Interviewer: The target is a CdiI immunity protein domain-containing protein from bacteria: MGLLYPTMRRELFEYLEWLSRAPSPSSEKDQEMVDHVVHFFFDDTGLADDPLRAVGAFLYDRQEAVAVARVVAEIDQILLRYGTERPNRFYLQAPEWAELTRLAGDTYRRLVTSDTALEES

The starting nanobody, numbered sequentially along its chain, is: QVQLQESGGGLVQPGGSLRLSCAASGSTSKFYIMGWYRQAPGKQRELVAAITSSGSTLYADSVKGRFTISRDNAKNTVYLQMNSLKPEDTAVYYCTATLLSTLRLYWGQGTQVTVSS

The two are predicted to dock like this:
Amino acid sequence: MGLLYPTMRRELFEYLEWLSRAPSPSSEKDQEMVDHVVHFFFDDTGLADDPLRAVGAFLYDRQEAVAVARVVAEIDQILLRYGTERPNRFYLQAPEWAELTRLAGDTYRRLVTSDTALEES
Amino acid sequence: QVQLQESGGGLVQPGGSLRLSCAASGSTSKFYIMGWYRQAPGKQRELVAAITSSGSTLYADSVKGRFTISRDNAKNTVYLQMNSLKPEDTAVYYCTATLLSTLRLYWGQGTQVTVSS
């Protein structure tokens, strides 16, 4: 079973992997990635609006969509709490970023499991 | 070019209610976070409530249980239902909206809410 937008799934993997790493707040590269992550989930893909619409496009099932929704919800909570106009290193240093890291890691592993299962089928 | 147009402020007795509205326009990009701040004379501007395009909300502790934020994404309009108003809620209330493409925060001109006997 092929997905309609496999390139977008690869981008999702890359963003989830980056989110799952311990942040480096003094890194200009990591600071730039905060903007890219927000644009990817909220603008480029529409995952923040309704991740279930990505099922068949670049997610395989509802379980993947629910996992992505949890990542989006944590980004929402960080941006609601602190506003969107702080320097990006601020968000990387926020205590709530640790939960985002954990959720992203869990979601990344779920997507890997799905891909591995389909490749072996 | 982004414009925020507030309405619904006014004078109300303690215990009364008001509903604020704010329509955002002037961009082809979506508005991500919409919300309300307030500033009383001599005090710092403070967040009252905010809501994301996905419906996540945040309230200041001082208004939880009394104020409800909602939005109509199709109209780019945010609402604040203020119940059980107290004199300490007296302030200028400012609508805010974050443009998704830039994450910049835009401010309305403010609307006066006065809670007085």

Designer: Every structure and outcome here is a prediction, and none rests on a binding measurement.

Interviewer: The first candidate is Y32R/S53T. How does it fare?

Designer: It scores far below the starting design. The binder's Y32, in CDR1, lies against the target's F42, L79 and T84 and hydrogen-bonds to D76, while S53 in CDR2 only grazes the target's D49. The edited nanobody has no reliable predicted placement. Arginine could pair with an aspartate, but it probably replaces the ring poorly among nonpolar neighbours. The threonine may contribute too.

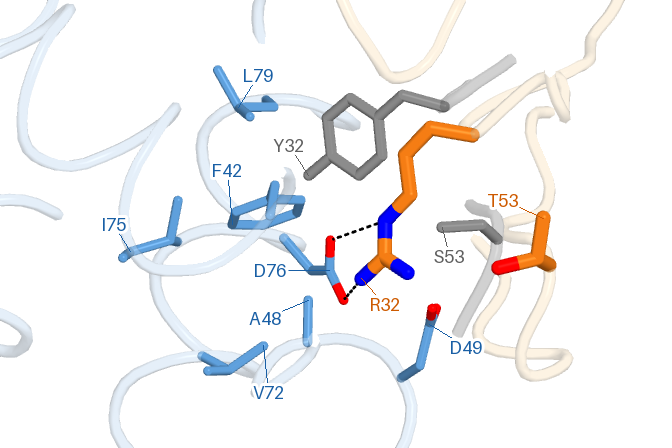
Y32R/S53T near target F42, D49, D76 and L79, with old side chains in gray, new ones in orange and target residues in blue. Each close-up shows one of several predicted models, with close polar atoms joined by dashes; some don't hold up in repeat predictions, and the text doesn't count them.

Interviewer: What about T102S/L103N, in CDR3?

Designer: That is a much poorer predicted binder, with no dependable pose. T102 has no consistent partner, but L103 rests on the target's V38 and hydrogen-bonds through its backbone to T84. Putting a polar amide in place of that leucine is the likelier problem, though the edits are not separated.

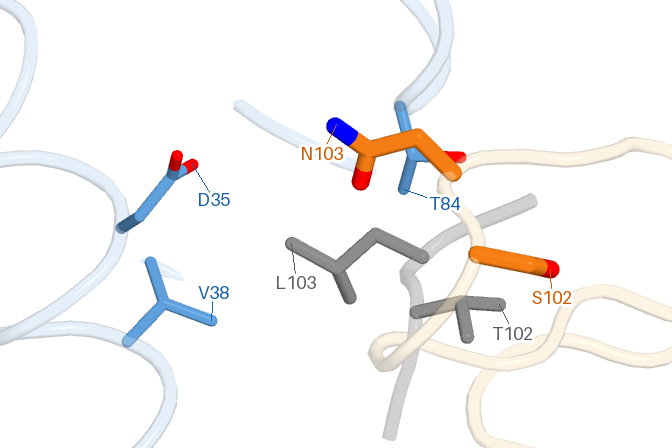
T102S/L103N beside target D35, V38 and T84.

Interviewer: And S54W?

Designer: It is predicted to weaken binding greatly. S54 joins the binder's Y32, T52 and S56 in hydrogen-bonding to the target's D76, a helix residue ringed by hydroxyls. Tryptophan removes one of them and adds considerable bulk, which may be why the complex becomes uncertain.

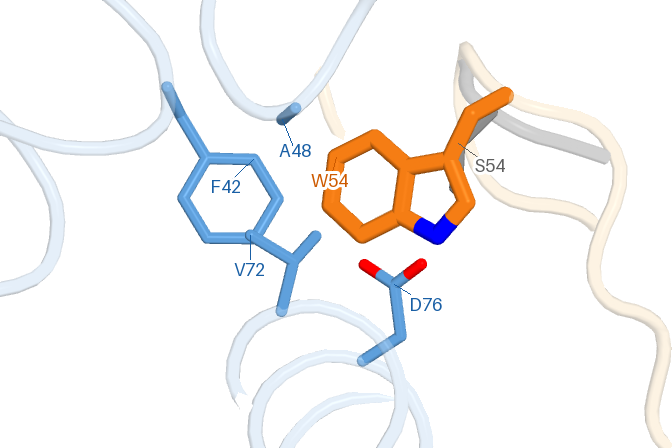
S54W laid onto the earlier design's pose, near target F42, A48, V72 and D76.

Interviewer: What does Y32F do?

Designer: It underperforms badly in silico, and no clear binding arrangement emerges. Phenylalanine keeps the ring that lay against the target's F42 and L79 and lacks only the hydroxyl. That suggests the hydrogen bond to D76 is an important part of what tyrosine provides.

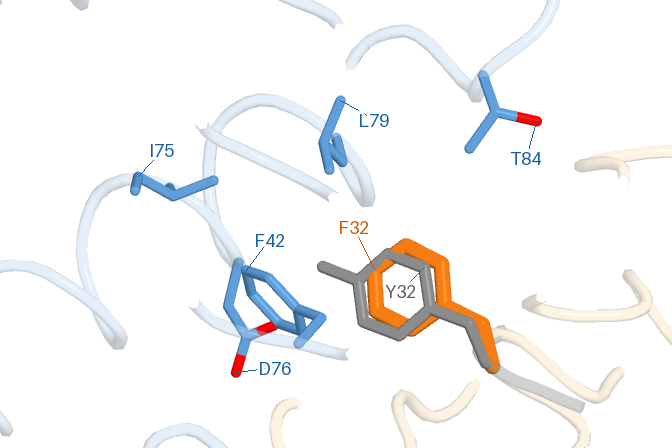
Y32F among target F42, D76, L79 and T84.

Interviewer: How about L103F?

Designer: This one scores above the starting design and becomes the working design. Like leucine, phenylalanine touches the target's V38 and keeps the backbone hydrogen bond to T84, but it also lies against T84. The broader ring seems to cover more of this surface while leaving the backbone link intact.

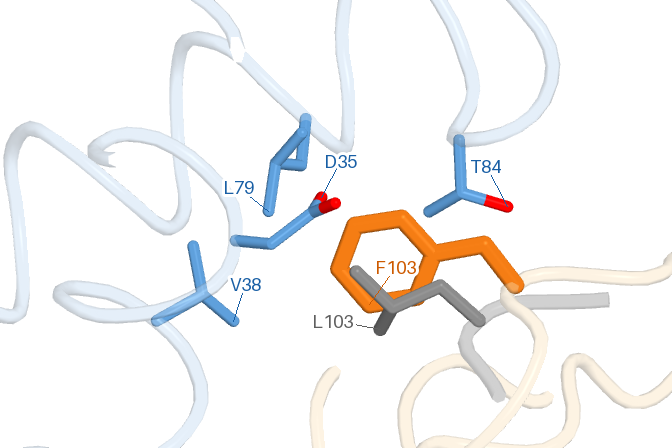
L103F near target V38, L79 and T84.

Interviewer: With F103 in place, what happens with Y32I?

Designer: It is predicted to bind worse than the working design. Isoleucine still touches the target's F42, but loses L79, T84 and the hydrogen bond to D76. Next door, the binder's I33 loses the target's L80. F103 picks up the target's D35, evidently without making up the difference. A short, branched side chain appears unable to span this site.

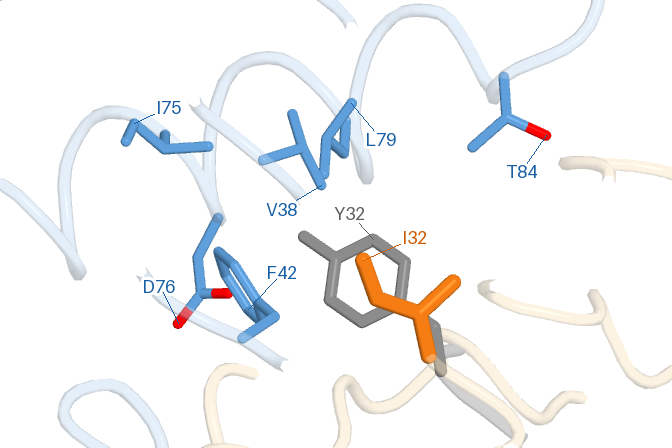
Y32I among target F42, D76, L79 and T84.

Interviewer: And Y32L?

Designer: Leucine also scores below the working design. It too retains only the target's F42, while the binder's F103 gains D35 and H39 on the target. Nonpolar character alone seems insufficient at 32, where tyrosine offers both reach and a polar tip.

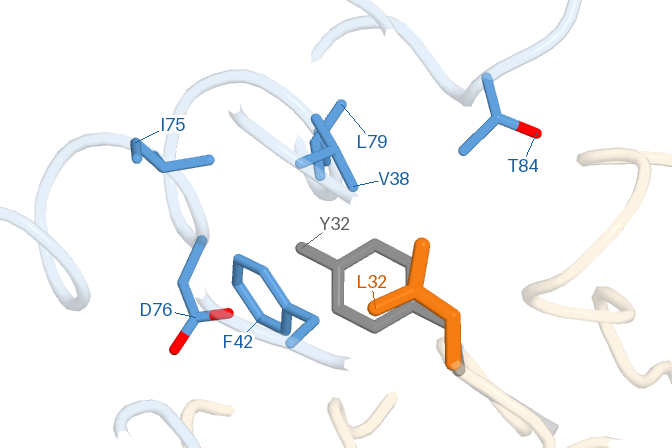
Y32L among target F42, D76, L79 and T84.

Interviewer: Where does S56A/F103T land?

Designer: Far below the working design, without a trustworthy pose. Alanine removes the CDR2 hydroxyl that S56 offers the target's D76, and threonine removes the ring lying on V38 and T84. A polar contact and a nonpolar one are disturbed together, so either could be responsible.

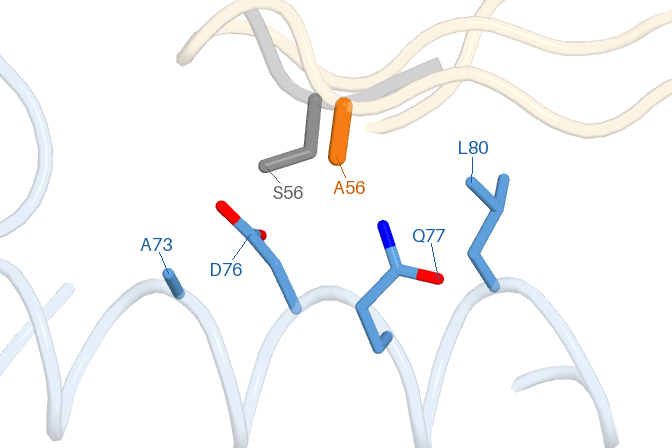
S56A near target A73, D76, Q77 and L80.

Interviewer: What is the outcome for L58N?

Designer: It is a far poorer predicted binder. L58, in CDR2, meets L80 on the target's helix, leucine against leucine. Asparagine is similar in size but polar, and the nanobody no longer settles convincingly on the target. The likely cost is poorer burial of nonpolar surface.

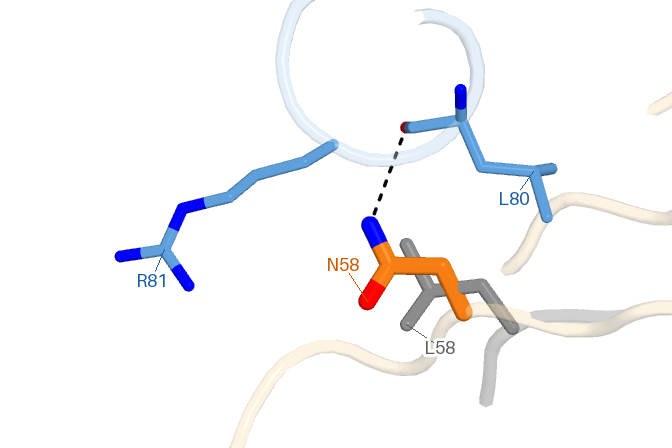
L58N beside target L80 and R81.

Interviewer: How does T52D/S101L compare?

Designer: The pair is predicted to bind much worse, and its placement is unresolved. T52 hydrogen-bonds to the target's D76 and nestles against both D76 and L80, whereas S101 in CDR3 merely brushes the target's H39. Aspartate at 52 would put a negative charge beside another. That repulsion is a plausible cause, although L101 cannot be excluded.

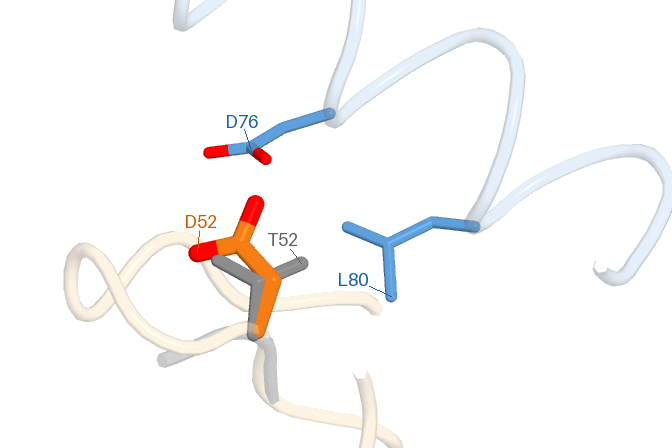
T52D laid onto the earlier design's pose, beside target D76 and L80.

Interviewer: And L58V/T98D?

Designer: It underperforms by a wide margin in silico, again with no firm pose. Valine shortens the side chain that reaches the target's L80. In CDR3, T98 sits against T84 in a target loop, and aspartate would bring a charge into that contact, near the acidic E85. Both edits could hurt.

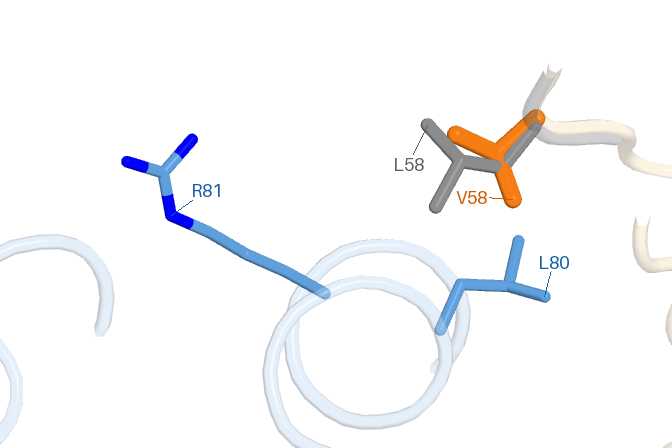
L58V laid onto the earlier design's pose, near target L80 and R81.

Interviewer: What do you see for A50G/R104L?

Designer: It outperforms the working design in silico, so both edits are carried forward alongside F103. Position 50 in CDR2 only skims the target's L80, and 104 in CDR3 only skims E85, before and after. The gains are elsewhere: the binder's Y32 now presses against D76, its T57 makes a backbone hydrogen bond to Q77, and its L58 reaches R81. Removing a methyl at 50 might let CDR2 sit closer to the helix, but neither edit can be credited alone.

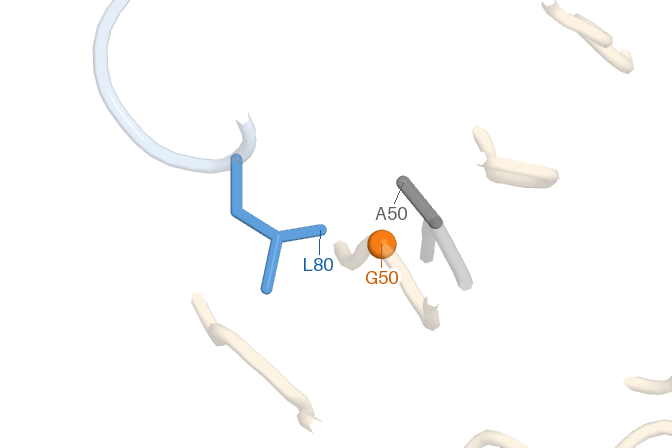
A50G beside target L80.

Interviewer: From there, what does Y32H/F103Y give?

Designer: A candidate that scores far below the working design. Histidine keeps the target's F42 and the hydrogen bond to D76, but loses tyrosine's close fit against D76, L79 and T84. F103, which by now lies against V38, F42, L79 and T84, gives all of these up on becoming tyrosine, along with its backbone bond, and instead touches and hydrogen-bonds to D35. The binder's I33 loses L80 and its L105 loses a backbone bond to E85, though L100 gains L79. The new polar contact seems a poor exchange for so much packing, but the edits' shares are unknown.

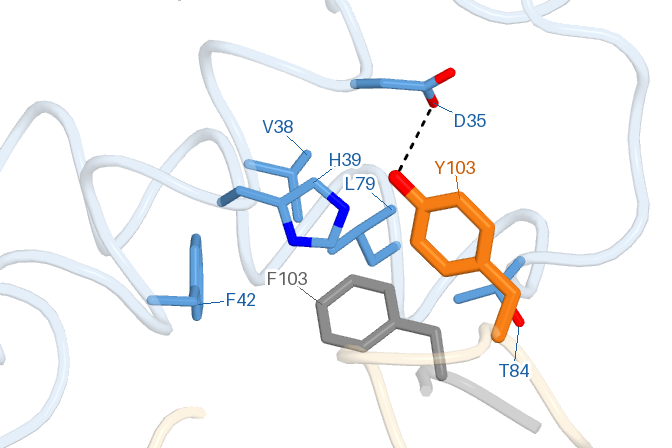
F103Y among target D35, V38, F42, L79 and T84.

Interviewer: What about T98E?

Designer: Glutamate is predicted to weaken binding severely, leaving the complex ill-defined. It replaces the compact threonine on the target's T84 with a longer, charged side chain. Crowding, burial of charge or repulsion from the target's E85 could explain this, and it strengthens the suspicion about the earlier aspartate.

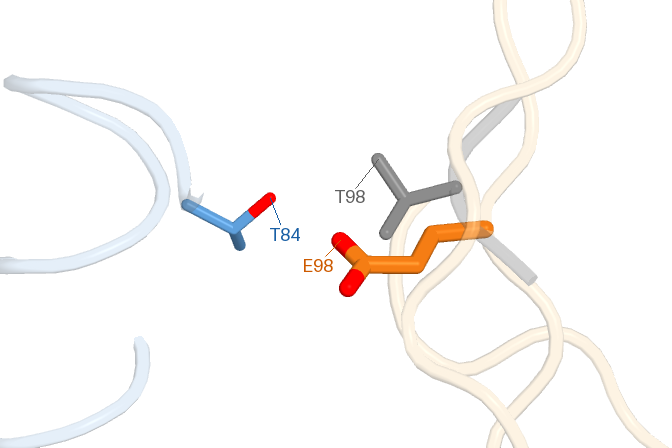
T98E beside target T84.

Interviewer: How does Y32K do?

Designer: It is a much poorer predicted binder, with no credible placement. Lysine could in principle form a salt bridge with the target's D76, but its flexible chain lacks the flat face that tyrosine presents to F42 and L79. A complementary charge does not appear to be enough.

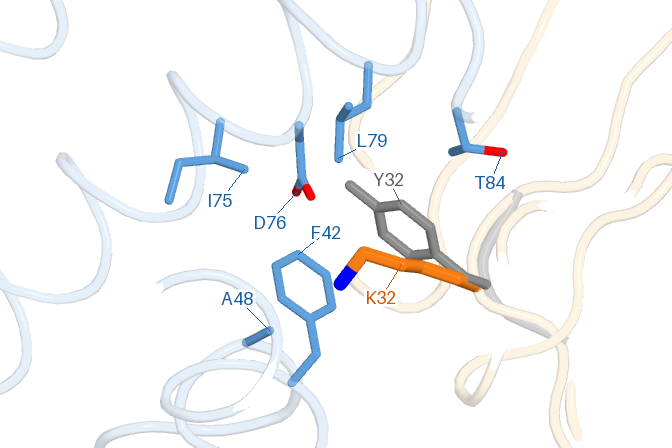
Y32K laid onto the earlier design's pose, among target F42, D76, L79 and T84.

Interviewer: And G50H/L58I?

Designer: That combination scores far below the working design and yields no stable prediction of the complex. Histidine puts a ring where glycine leaves room near the target's L80. Isoleucine branches closer to the backbone than leucine and may fit L80 and R81 less well. Crowding and altered shape are both possible causes.

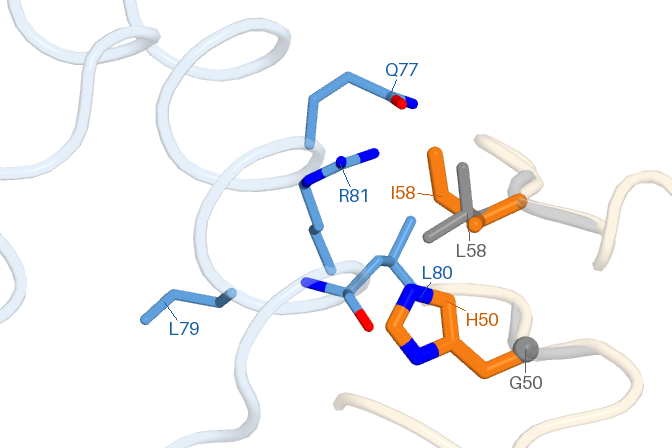
G50H/L58I laid onto the earlier design's pose, near target Q77, L79, L80 and R81.

Interviewer: What does L58N do in the present working design?

Designer: It is again predicted to bind far worse. This time there is a pose to inspect: asparagine still touches the target's L80 but loses R81. Leucine probably suits both L80 and the hydrocarbon stretch of the arginine better than an amide does.

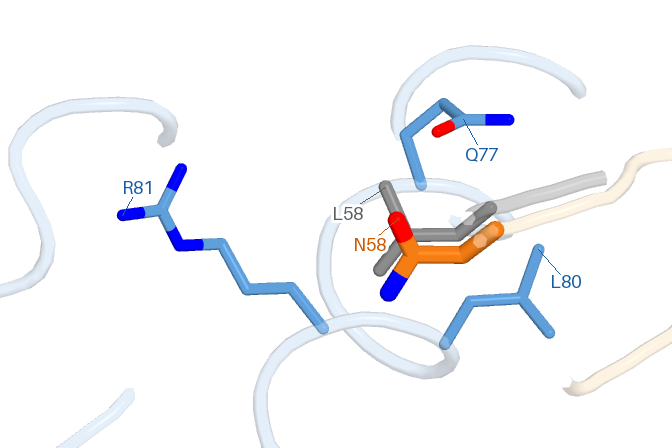
L58N near target Q77, L80 and R81.

Interviewer: How about L105Y?

Designer: It underperforms heavily in silico. L105, in CDR3, hydrogen-bonds through its backbone to the target's E85. Tyrosine spreads over G83, T84 and E85, but that bond disappears. Accommodating the ring may shift the backbone, so touching more of the target need not help.

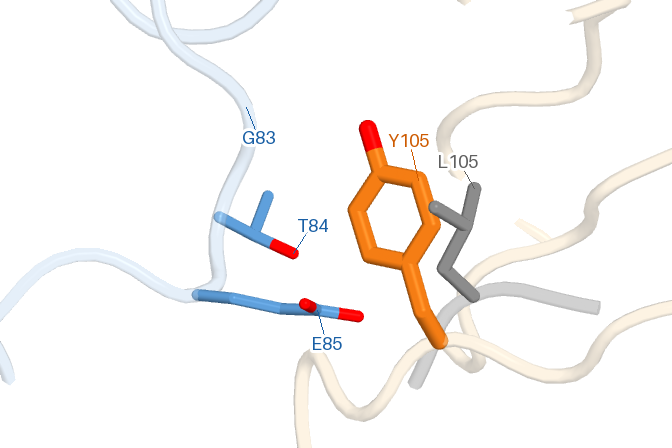
L105Y beside target G83, T84 and E85.

Interviewer: And G50A/F103L?

Designer: It is predicted to weaken binding sharply. These reversions leave L104 as the only difference from the start. Leucine at 103 keeps its contact and backbone bond with the target's T84, but loses V38, F42 and L79. Alanine at 50 still only grazes L80, and the binder's L58 loses R81. L104 evidently cannot sustain the gains alone, though the result does not say which reversion costs more.

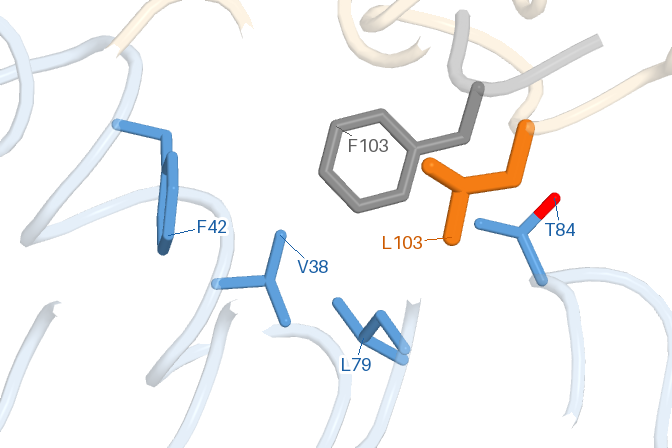
F103L among target V38, F42, L79 and T84.

Interviewer: Which design is best overall?

Designer: The working design, carrying A50G/L103F/R104L. It scores far above the start, although its predicted interface is only moderately confident. Its sequence is: QVQLQESGGGLVQPGGSLRLSCAASGSTSKFYIMGWYRQAPGKQRELVAGITSSGSTLYADSVKGRFTISRDNAKNTVYLQMNSLKPEDTAVYYCTATLLSTFLLYWGQGTQVTVSS

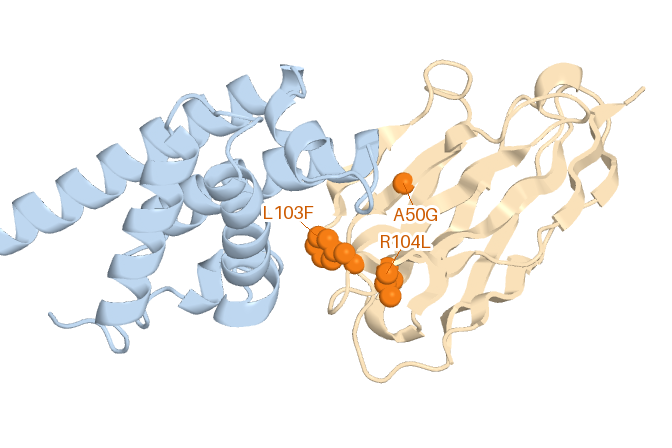
The whole final complex, with the target in pale blue, the binder in pale orange and the side chains that differ from the start as orange spheres.

Interviewer: What does this target want from a binder?

Designer: The predictions favor hydroxyls around the target's D76, supplied by the binder's Y32, T52, S54 and S56, and nonpolar cover for the nearby helical surface. Tyrosine at 32 does both jobs, and no tested replacement matches it. Phenylalanine at 103 covers the target's V38, F42, L79 and T84, with the binder's L100 also on F42 and I33 on L79 and L80. Leucine suits 58, against L80 and R81, and compact, uncharged threonine suits 98, against T84. Glycine at 50 and leucine at 104 are favored as a pair.

The predictions also favor preserving the backbone hydrogen bonds from binder positions 57, 103 and 105 to the target's Q77, T84 and E85. They disfavor bulk at 54, an acid at 98, an amide at 58 and tyrosine at 105. On the weaker evidence of combined edits, they also argue against bulk at 50, an acid at 52 and polar side chains at 103.